# A minibinder for a DUF721 domain-containing protein

The target was a DUF721 domain-containing protein from the Patescibacteria group.

Target sequence: MSLEPIRRFLPRAIQTAGIAEQVTAARVLFEAKQSLVRLWGEEKAAYVEMVSFAEGTLKIASRAGAALQELKMQTVRFQNDVNRVLGGKVVKKILLVNK

Starting binder: SNDDEAKAEKLFELLLAVLVLIKFIKAELKKGDDPELKGMLKEAKKLKKEVEKMVMNGNFDELQDTAKEFSKLAKAFMKFINQ

Computed backbone of the complex, before any changes:
Amino acid sequence: MSLEPIRRFLPRAIQTAGIAEQVTAARVLFEAKQSLVRLWGEEKAAYVEMVSFAEGTLKIASRAGAALQELKMQTVRFQNDVNRVLGGKVVKKILLVNK
Amino acid sequence: SNDDEAKAEKLFELLLAVLVLIKFIKAELKKGDDPELKGMLKEAKKLKKEVEKMVMNGNFDELQDTAKEFSKLAKAFMKFINQ
């Protein structure tokens, strides 16, 4: 993978708040999914989708109400594991949505 | 898995690069409306959506092809602004 044509822009662009927030959101969604895989295993974790992250709120959706209810009961354990991997209290709130 | 985390890191690097490219194309459009720049912006936004989909799904099958498309677009943009 080559990023060389744009490499000289990267240091300045990283410092732009909007770009940093979008990359952080992507990392939170990925790490949240990995954390759920650790808690539930891959097959069960596939029932939910990590939808978005903004302003400390992680939005999670599922068509399976039972999966959302189980996650609701394990919210503290899940949130703590995500934040452990992220290195701080990045996720402050979890929003569960039935779709 | 450590292999998925390494691939995810490359995906985050690509997302950053795509977001940077979008920012600079938009800045050029502010200097003057240009159909070629508008086309490049549309392609860059498409690449952003493709990368975001890979993050959301945890599926890296298209990472290499998407990175190639990005490189081609970034080179075209750099050539455009240097002419």

All complexes described here were modeled, and every binding outcome is a prediction drawn from those models rather than a measurement.

## L16H and K38R

Binder L16, in helix 1, lay against target L10, I14 and V23, while K38 in helix 2 had no stable contact. With histidine and arginine in their places, the variant was inferior by the score, and the starting design remained the baseline. No reliable pose emerged. Histidine may have fitted those aliphatic neighbors less well than leucine, although its effect could not be separated from that of K38R.

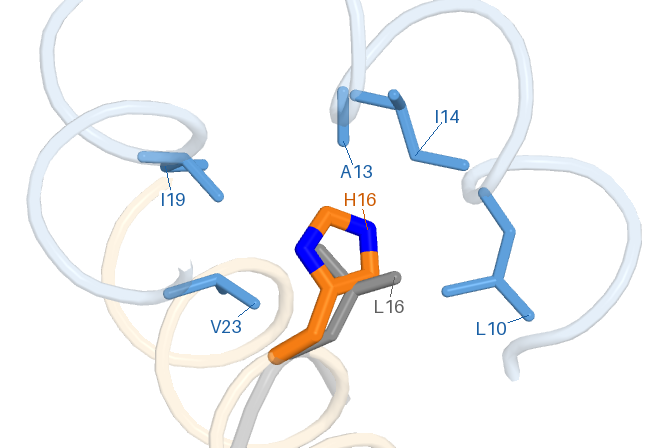
L16H overlaid on the earlier pose near target L10, I14 and V23, with the old side chain gray, the new one orange and target residues blue. The close-ups each come from a single predicted structure, whose polar contacts are dashed; only those that persist from model to model count as bonds in the text.

## L19K and F24M

Both mutations lay in helix 1, where L19 touched target I19 and Q22, and F24 touched target F9. The score judged the pair inferior, and it was dropped. The binder could not be placed with confidence. A charge beside an isoleucine could have been costly, as could the loss of an aromatic partner for F9.

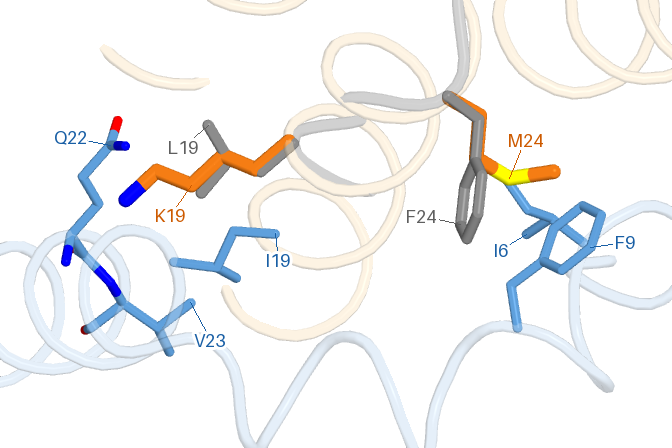
L19K and F24M overlaid on the earlier pose, with target F9, I19 and Q22.

## K10F

Binder K10, also in helix 1, rested on target M1. Changing it alone to phenylalanine gave an inferior score, so the baseline stood. The model was too uncertain to show where the ring went, and the contacts did not explain the result: a methionine would ordinarily be a reasonable neighbor for phenylalanine.

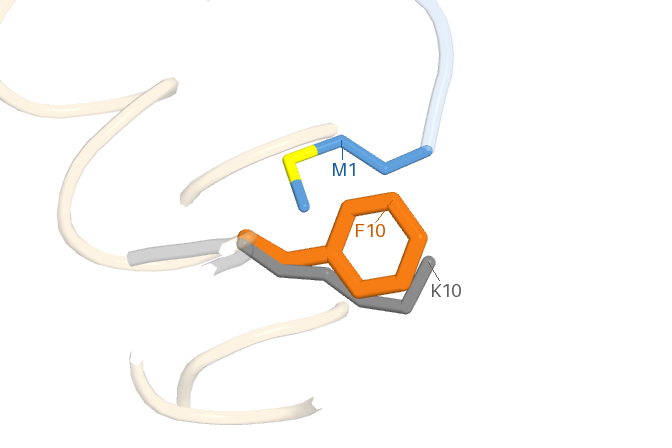
K10F overlaid on the earlier pose beside target M1.

## A8M and K48M

Methionine replaced both A8 in helix 1, which touched target F30, and K48 in helix 2, which hydrogen-bonded to target Q22. This variant was inferior by the score and was not kept. It yielded no trustworthy pose. Methionine could not donate the hydrogen bond that lysine had made, a plausible cost, but A8M may also have contributed.

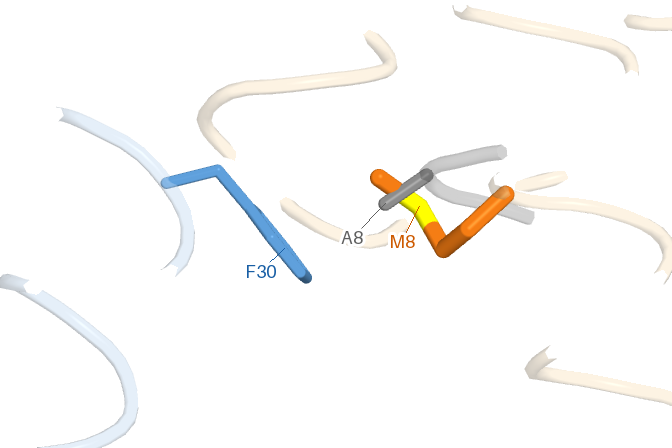
A8M shown with target F30.

## L16F and M40F

This variant put phenylalanine at L16, the binder's contact with target L10, I14 and V23, and at M40, a helix 2 residue with no persistent contact. It proved superior by the score and became the baseline.

F16 lay against target T16, I19 and V23, while F40 stayed out of the interface. The surrounding contacts shifted too. Binder V20 traded target F9 for L10, F24 reached target P11, and K23 gained a hydrogen bond to the backbone of target Q15. Binder S71 lost its bond to the backbone of target S2. The larger ring probably helped reseat helix 1 on this mostly nonpolar surface, though an indirect effect of M40F could not be excluded.

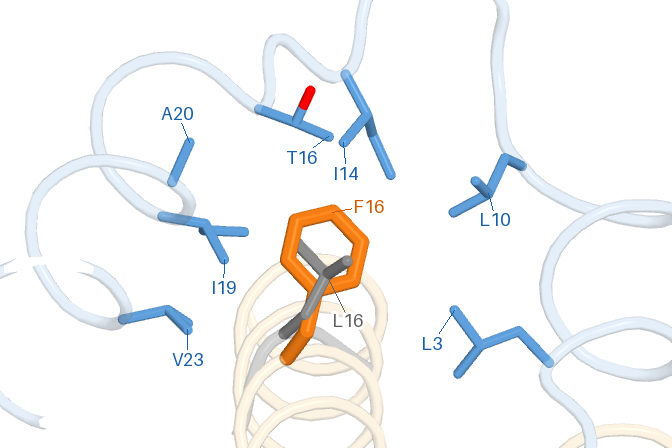
L16F among target residues including L10, I14, T16, I19 and V23.

## A8W and F60R

Binder A8 and the loop residue F60 both touched target F30. Replacing them with tryptophan and arginine produced a far inferior score, and neither mutation went forward. No dependable pose was found. Arginine removed an aromatic partner of F30, and a rigid indole at position 8 may have been hard to accommodate; either could have disturbed this end of the interface.

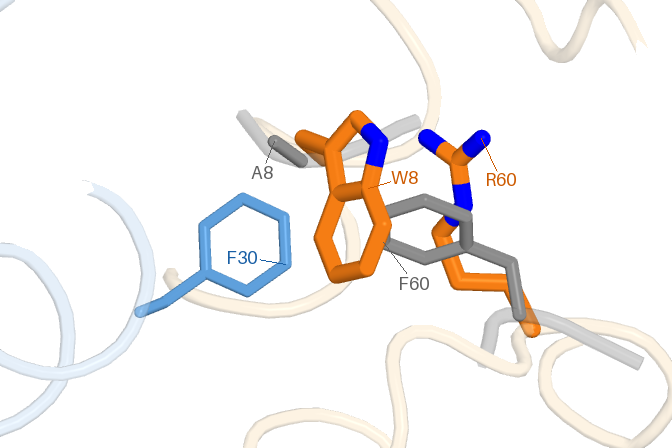
A8W and F60R around target F30.

## A8K

Here A8, the small helix 1 contact with target F30, became lysine with no other change. By the score the variant was superior, and it took over as the baseline.

K8 kept the F30 contact and formed a salt bridge with target E31, while binder F12 gained a contact with target V23. Lysine likely suited the site because its methylenes could lie against the ring while its amine reached the carboxylate. Neither methionine nor tryptophan had offered that charge.

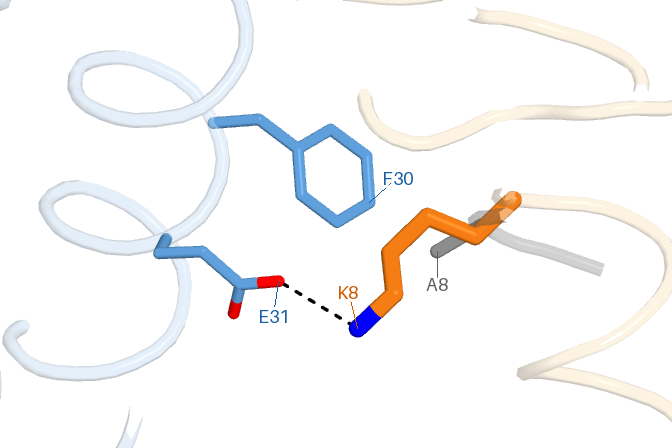
A8K with target F30 and E31.

## K10F and S71N

In this baseline, binder K10 only grazed target M1 and L3, and S71 in helix 3 had no lasting contact. Phenylalanine and asparagine together were superior by the score, and both were carried forward.

F10 settled against target L3, a sensible nonpolar pairing, while N71 just brushed target I6. Yet K10F alone had been inferior in the starting design. The difference may have come from S71N or from the mutations adopted in between, so the ring could not be given the credit by itself.

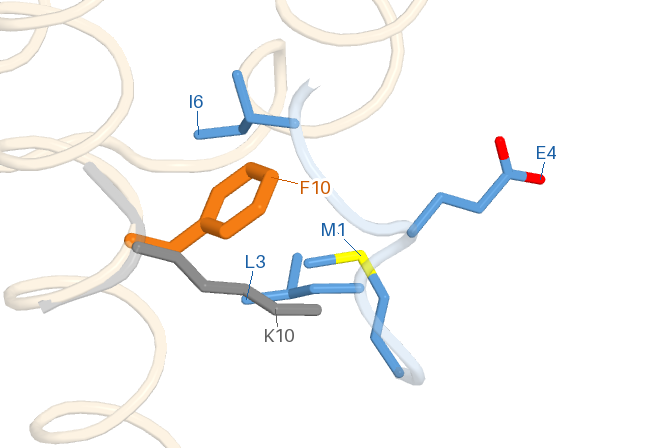
K10F near target M1, L3, E4 and I6.

## L19V and L63V

Two binder leucines were shortened to valine: L19, which touched target I19 and Q22, and L63 in helix 3, which made no regular contact. The result was far inferior by the score, leaving the baseline unchanged.

V19 kept both partners, and V63 made slight contact with target M1. Elsewhere, binder F16 exchanged target T16 for A20, and V55 lost target A26. These modest changes did not readily explain so large a drop. Valine's smaller volume and lower helix propensity may have mattered at either site.

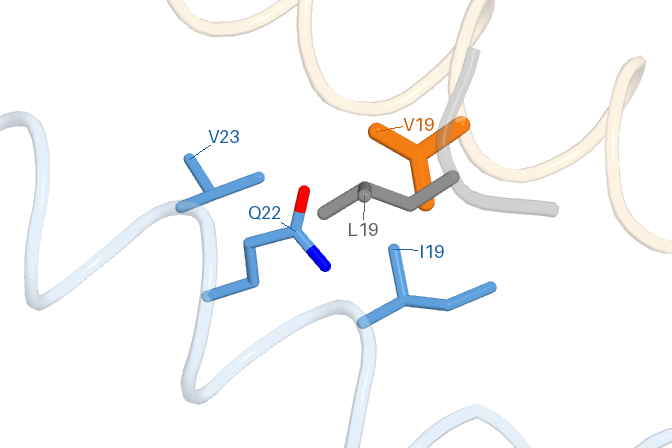
L19V beside target I19, Q22 and V23.

## L19M and F24P

Binder L19, still against target I19 and Q22, became methionine. F24, by then touching target F9, P11 and I14, became proline. The score placed this variant far below the baseline, and it was discarded.

The pose shifted, leaving M19 only skimming target A26 and L29, and P24 without a stable partner. Binder F16, V20 and K23 lost target T16, I19 and I14, respectively. Proline was the likelier culprit, since it removed the ring and tends to break helices, but L19M was not tested alone.

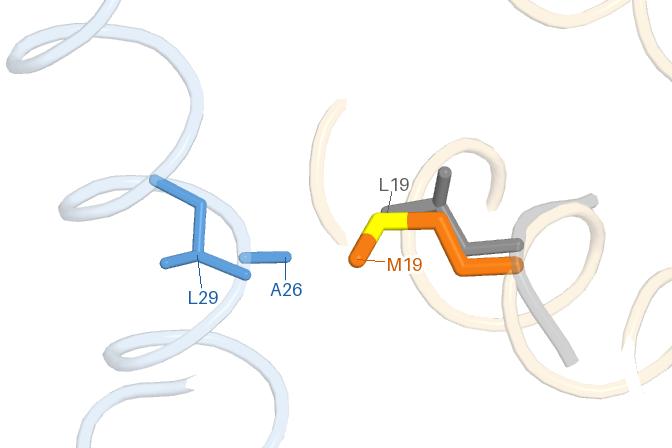
L19M near target A26 and L29, with the old binder overlaid on the new pose.

## L15E and F16M

These neighbors in helix 1 both contacted target V23, and F16 also covered target T16 and I19. With glutamate at 15 and methionine at 16, the variant scored as far inferior and was set aside. Its pose was unresolved. A carboxylate pressed against V23 would be expensive to desolvate, which may have been the main problem, though the loss of the ring was a possible contributor.

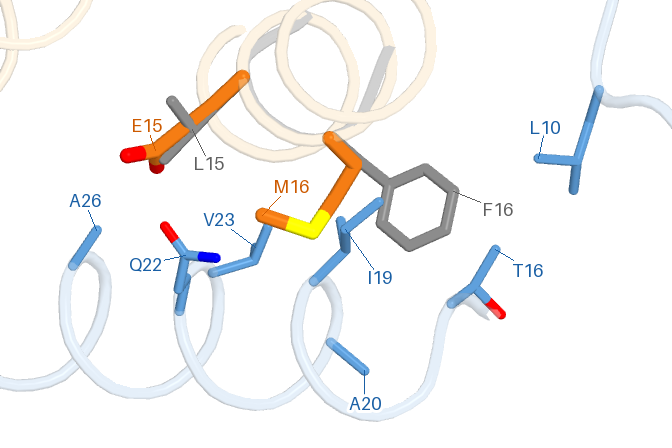
L15E and F16M overlaid on the earlier pose, with target T16, I19 and V23.

## F12Y and V20A

Binder F12 sat among target V23, A26, R27 and F30, and V20, further along helix 1, touched target L10 and I19. Tyrosine and alanine at these positions were far inferior by the score, so the baseline held. The modeling gave no convincing placement. The added hydroxyl may have lacked room or a partner, and alanine may have left a gap in the nonpolar packing.

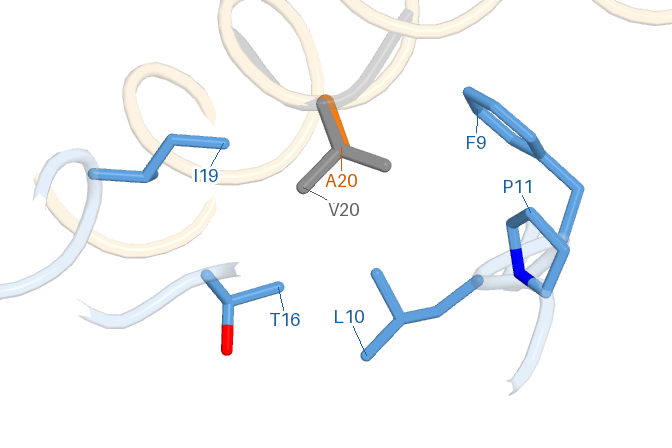
V20A overlaid on the earlier pose near target F9, L10 and I19.

## F12Y and L14V

Tyrosine again replaced F12 in its site among target V23, A26, R27 and F30, this time alongside valine at binder L14, which had no consistent contact. This pair was also far inferior by the score and was rejected. Again there was no reliable pose. Because F12Y was common to both variants, suspicion fell on its hydroxyl, although neither variant isolated it.

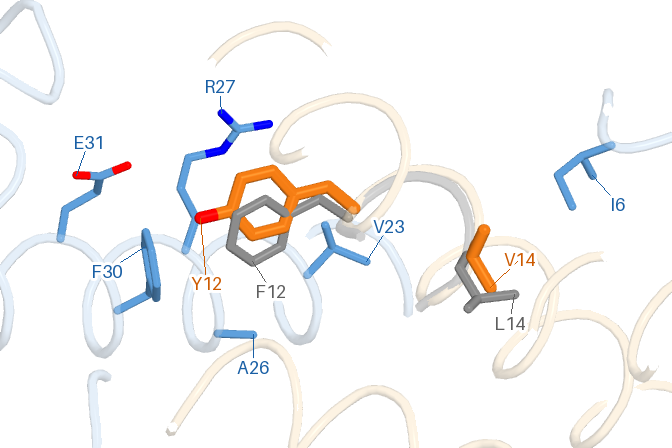
F12Y and L14V with target residues including V23, A26, R27 and F30.

## F16K and K23R

Binder F16, against target T16, I19 and V23, became lysine. K23, which touched target I14 and I19 and hydrogen-bonded to the Q15 backbone, became arginine. The variant was about level by the score, and the baseline was retained.

K16 held on to V23 alone. R23 lay along target I14, Q15, T16 and I19 and bonded to the backbone of both Q15 and A17. The guanidinium's extra bonding may have offset the lost ring packing. Position 16 evidently could tolerate a long, flexible, charged side chain, at least in this pairing.

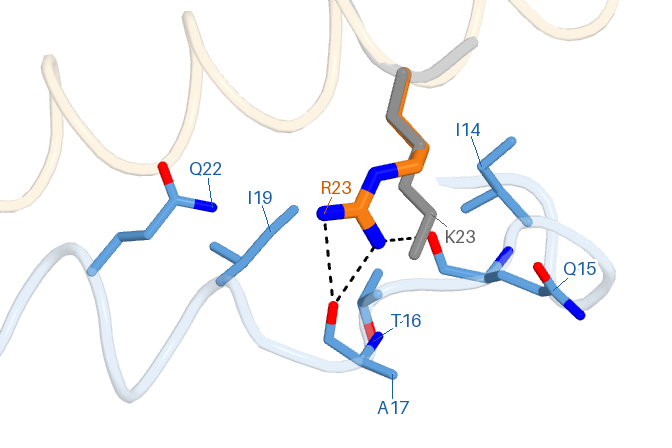
K23R near target I14, Q15, T16, A17 and I19.

## L14Y and M56V

Binder L14 had no stable partner, while M56 in helix 2 touched target E49. Changing them to tyrosine and valine made the design inferior by the score, and the baseline stayed.

Y14 reached target L3, but V56 lost contact. Binder A17 and A67 picked up target L3 and M1, respectively, whereas F10 lost L3 and V55 lost target F30. Tyrosine may simply have displaced F10 from a shared partner while helix 2 gave up useful packing.

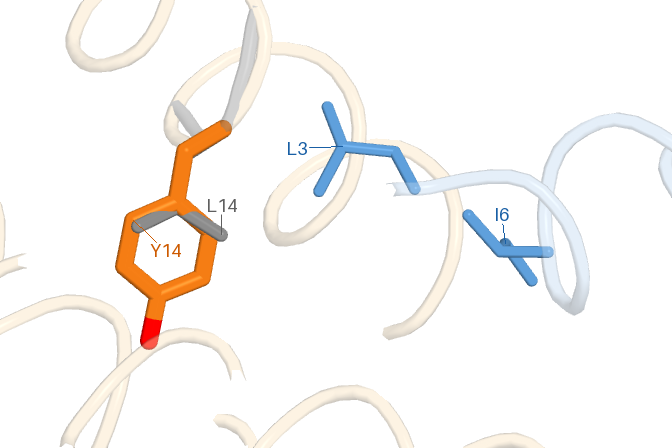
L14Y beside target L3 and I6.

## F24W and V55L

Two binder side chains were enlarged: F24, which touched target F9, P11 and I14, and V55 in helix 2, which touched target A26 and F30. The score rated the variant superior, and both mutations were kept.

W24 retained the old partners and added target I6 and L10, while L55 touched only F30. Binder A27 gained target I14, and F16 exchanged target T16 for R7 and A20. The broader indole probably covered this nonpolar patch more fully, although V55L may have shared in the gain.

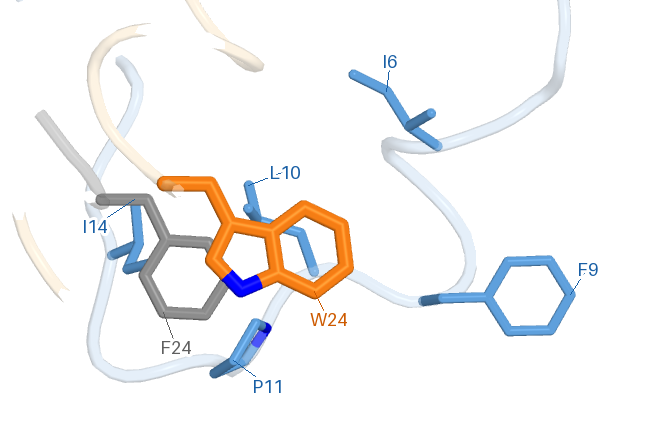
F24W among target I6, F9, L10, P11 and I14.

## The resulting design

That last variant was the best of the run, carrying A8K, K10F, L16F, F24W, M40F, V55L and S71N. It was far superior to the start by the score, and its interface was predicted with confidence.

Final binder: SNDDEAKKEFLFELLFAVLVLIKWIKAELKKGDDPELKGFLKEAKKLKKEVEKMLMNGNFDELQDTAKEFNKLAKAFMKFINQ

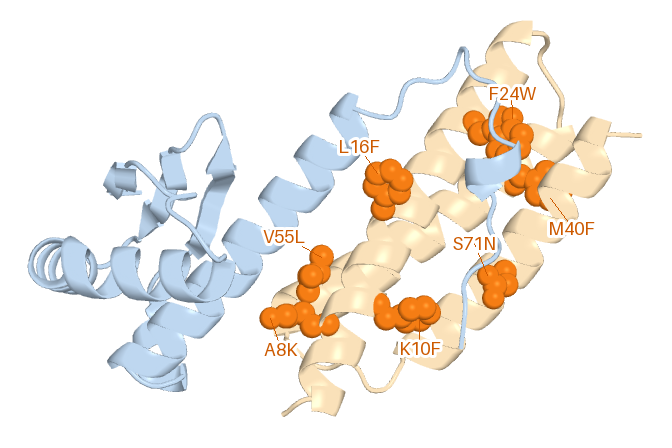
The final complex, with the target pale blue, the binder pale orange and the side chains that differ from the start as orange spheres.

## What this target wants

The predictions favored a largely nonpolar face on binder helix 1. Its core was F12 against target V23, A26, R27 and F30, followed by L15, F16, L19 and V20 around target I19 and V23. A broad aromatic at 24 suited the patch running from target I6 to I14, and binder L55 and F60 supplied nonpolar partners for target F30.

At the edges, the models favored long, charged side chains: binder K8 paired with target E31, E9 with target R27, and lysine or arginine at 23 with the target's Q15 backbone. Near the target's N terminus, binder F10, F70 and M78 provided packing, and N71 bonded to the backbone of target S2 and E4 in the final model. The lone mutation with an isolated benefit was A8K, and K10F helped or hurt only as judged in its particular company.

The predictions argued against tyrosine at 12, charge at 15 or 60, proline within helix 1, shrinking V20 and replacing L19. Each of those was tested alongside another mutation, so they remain cautions rather than firm rules.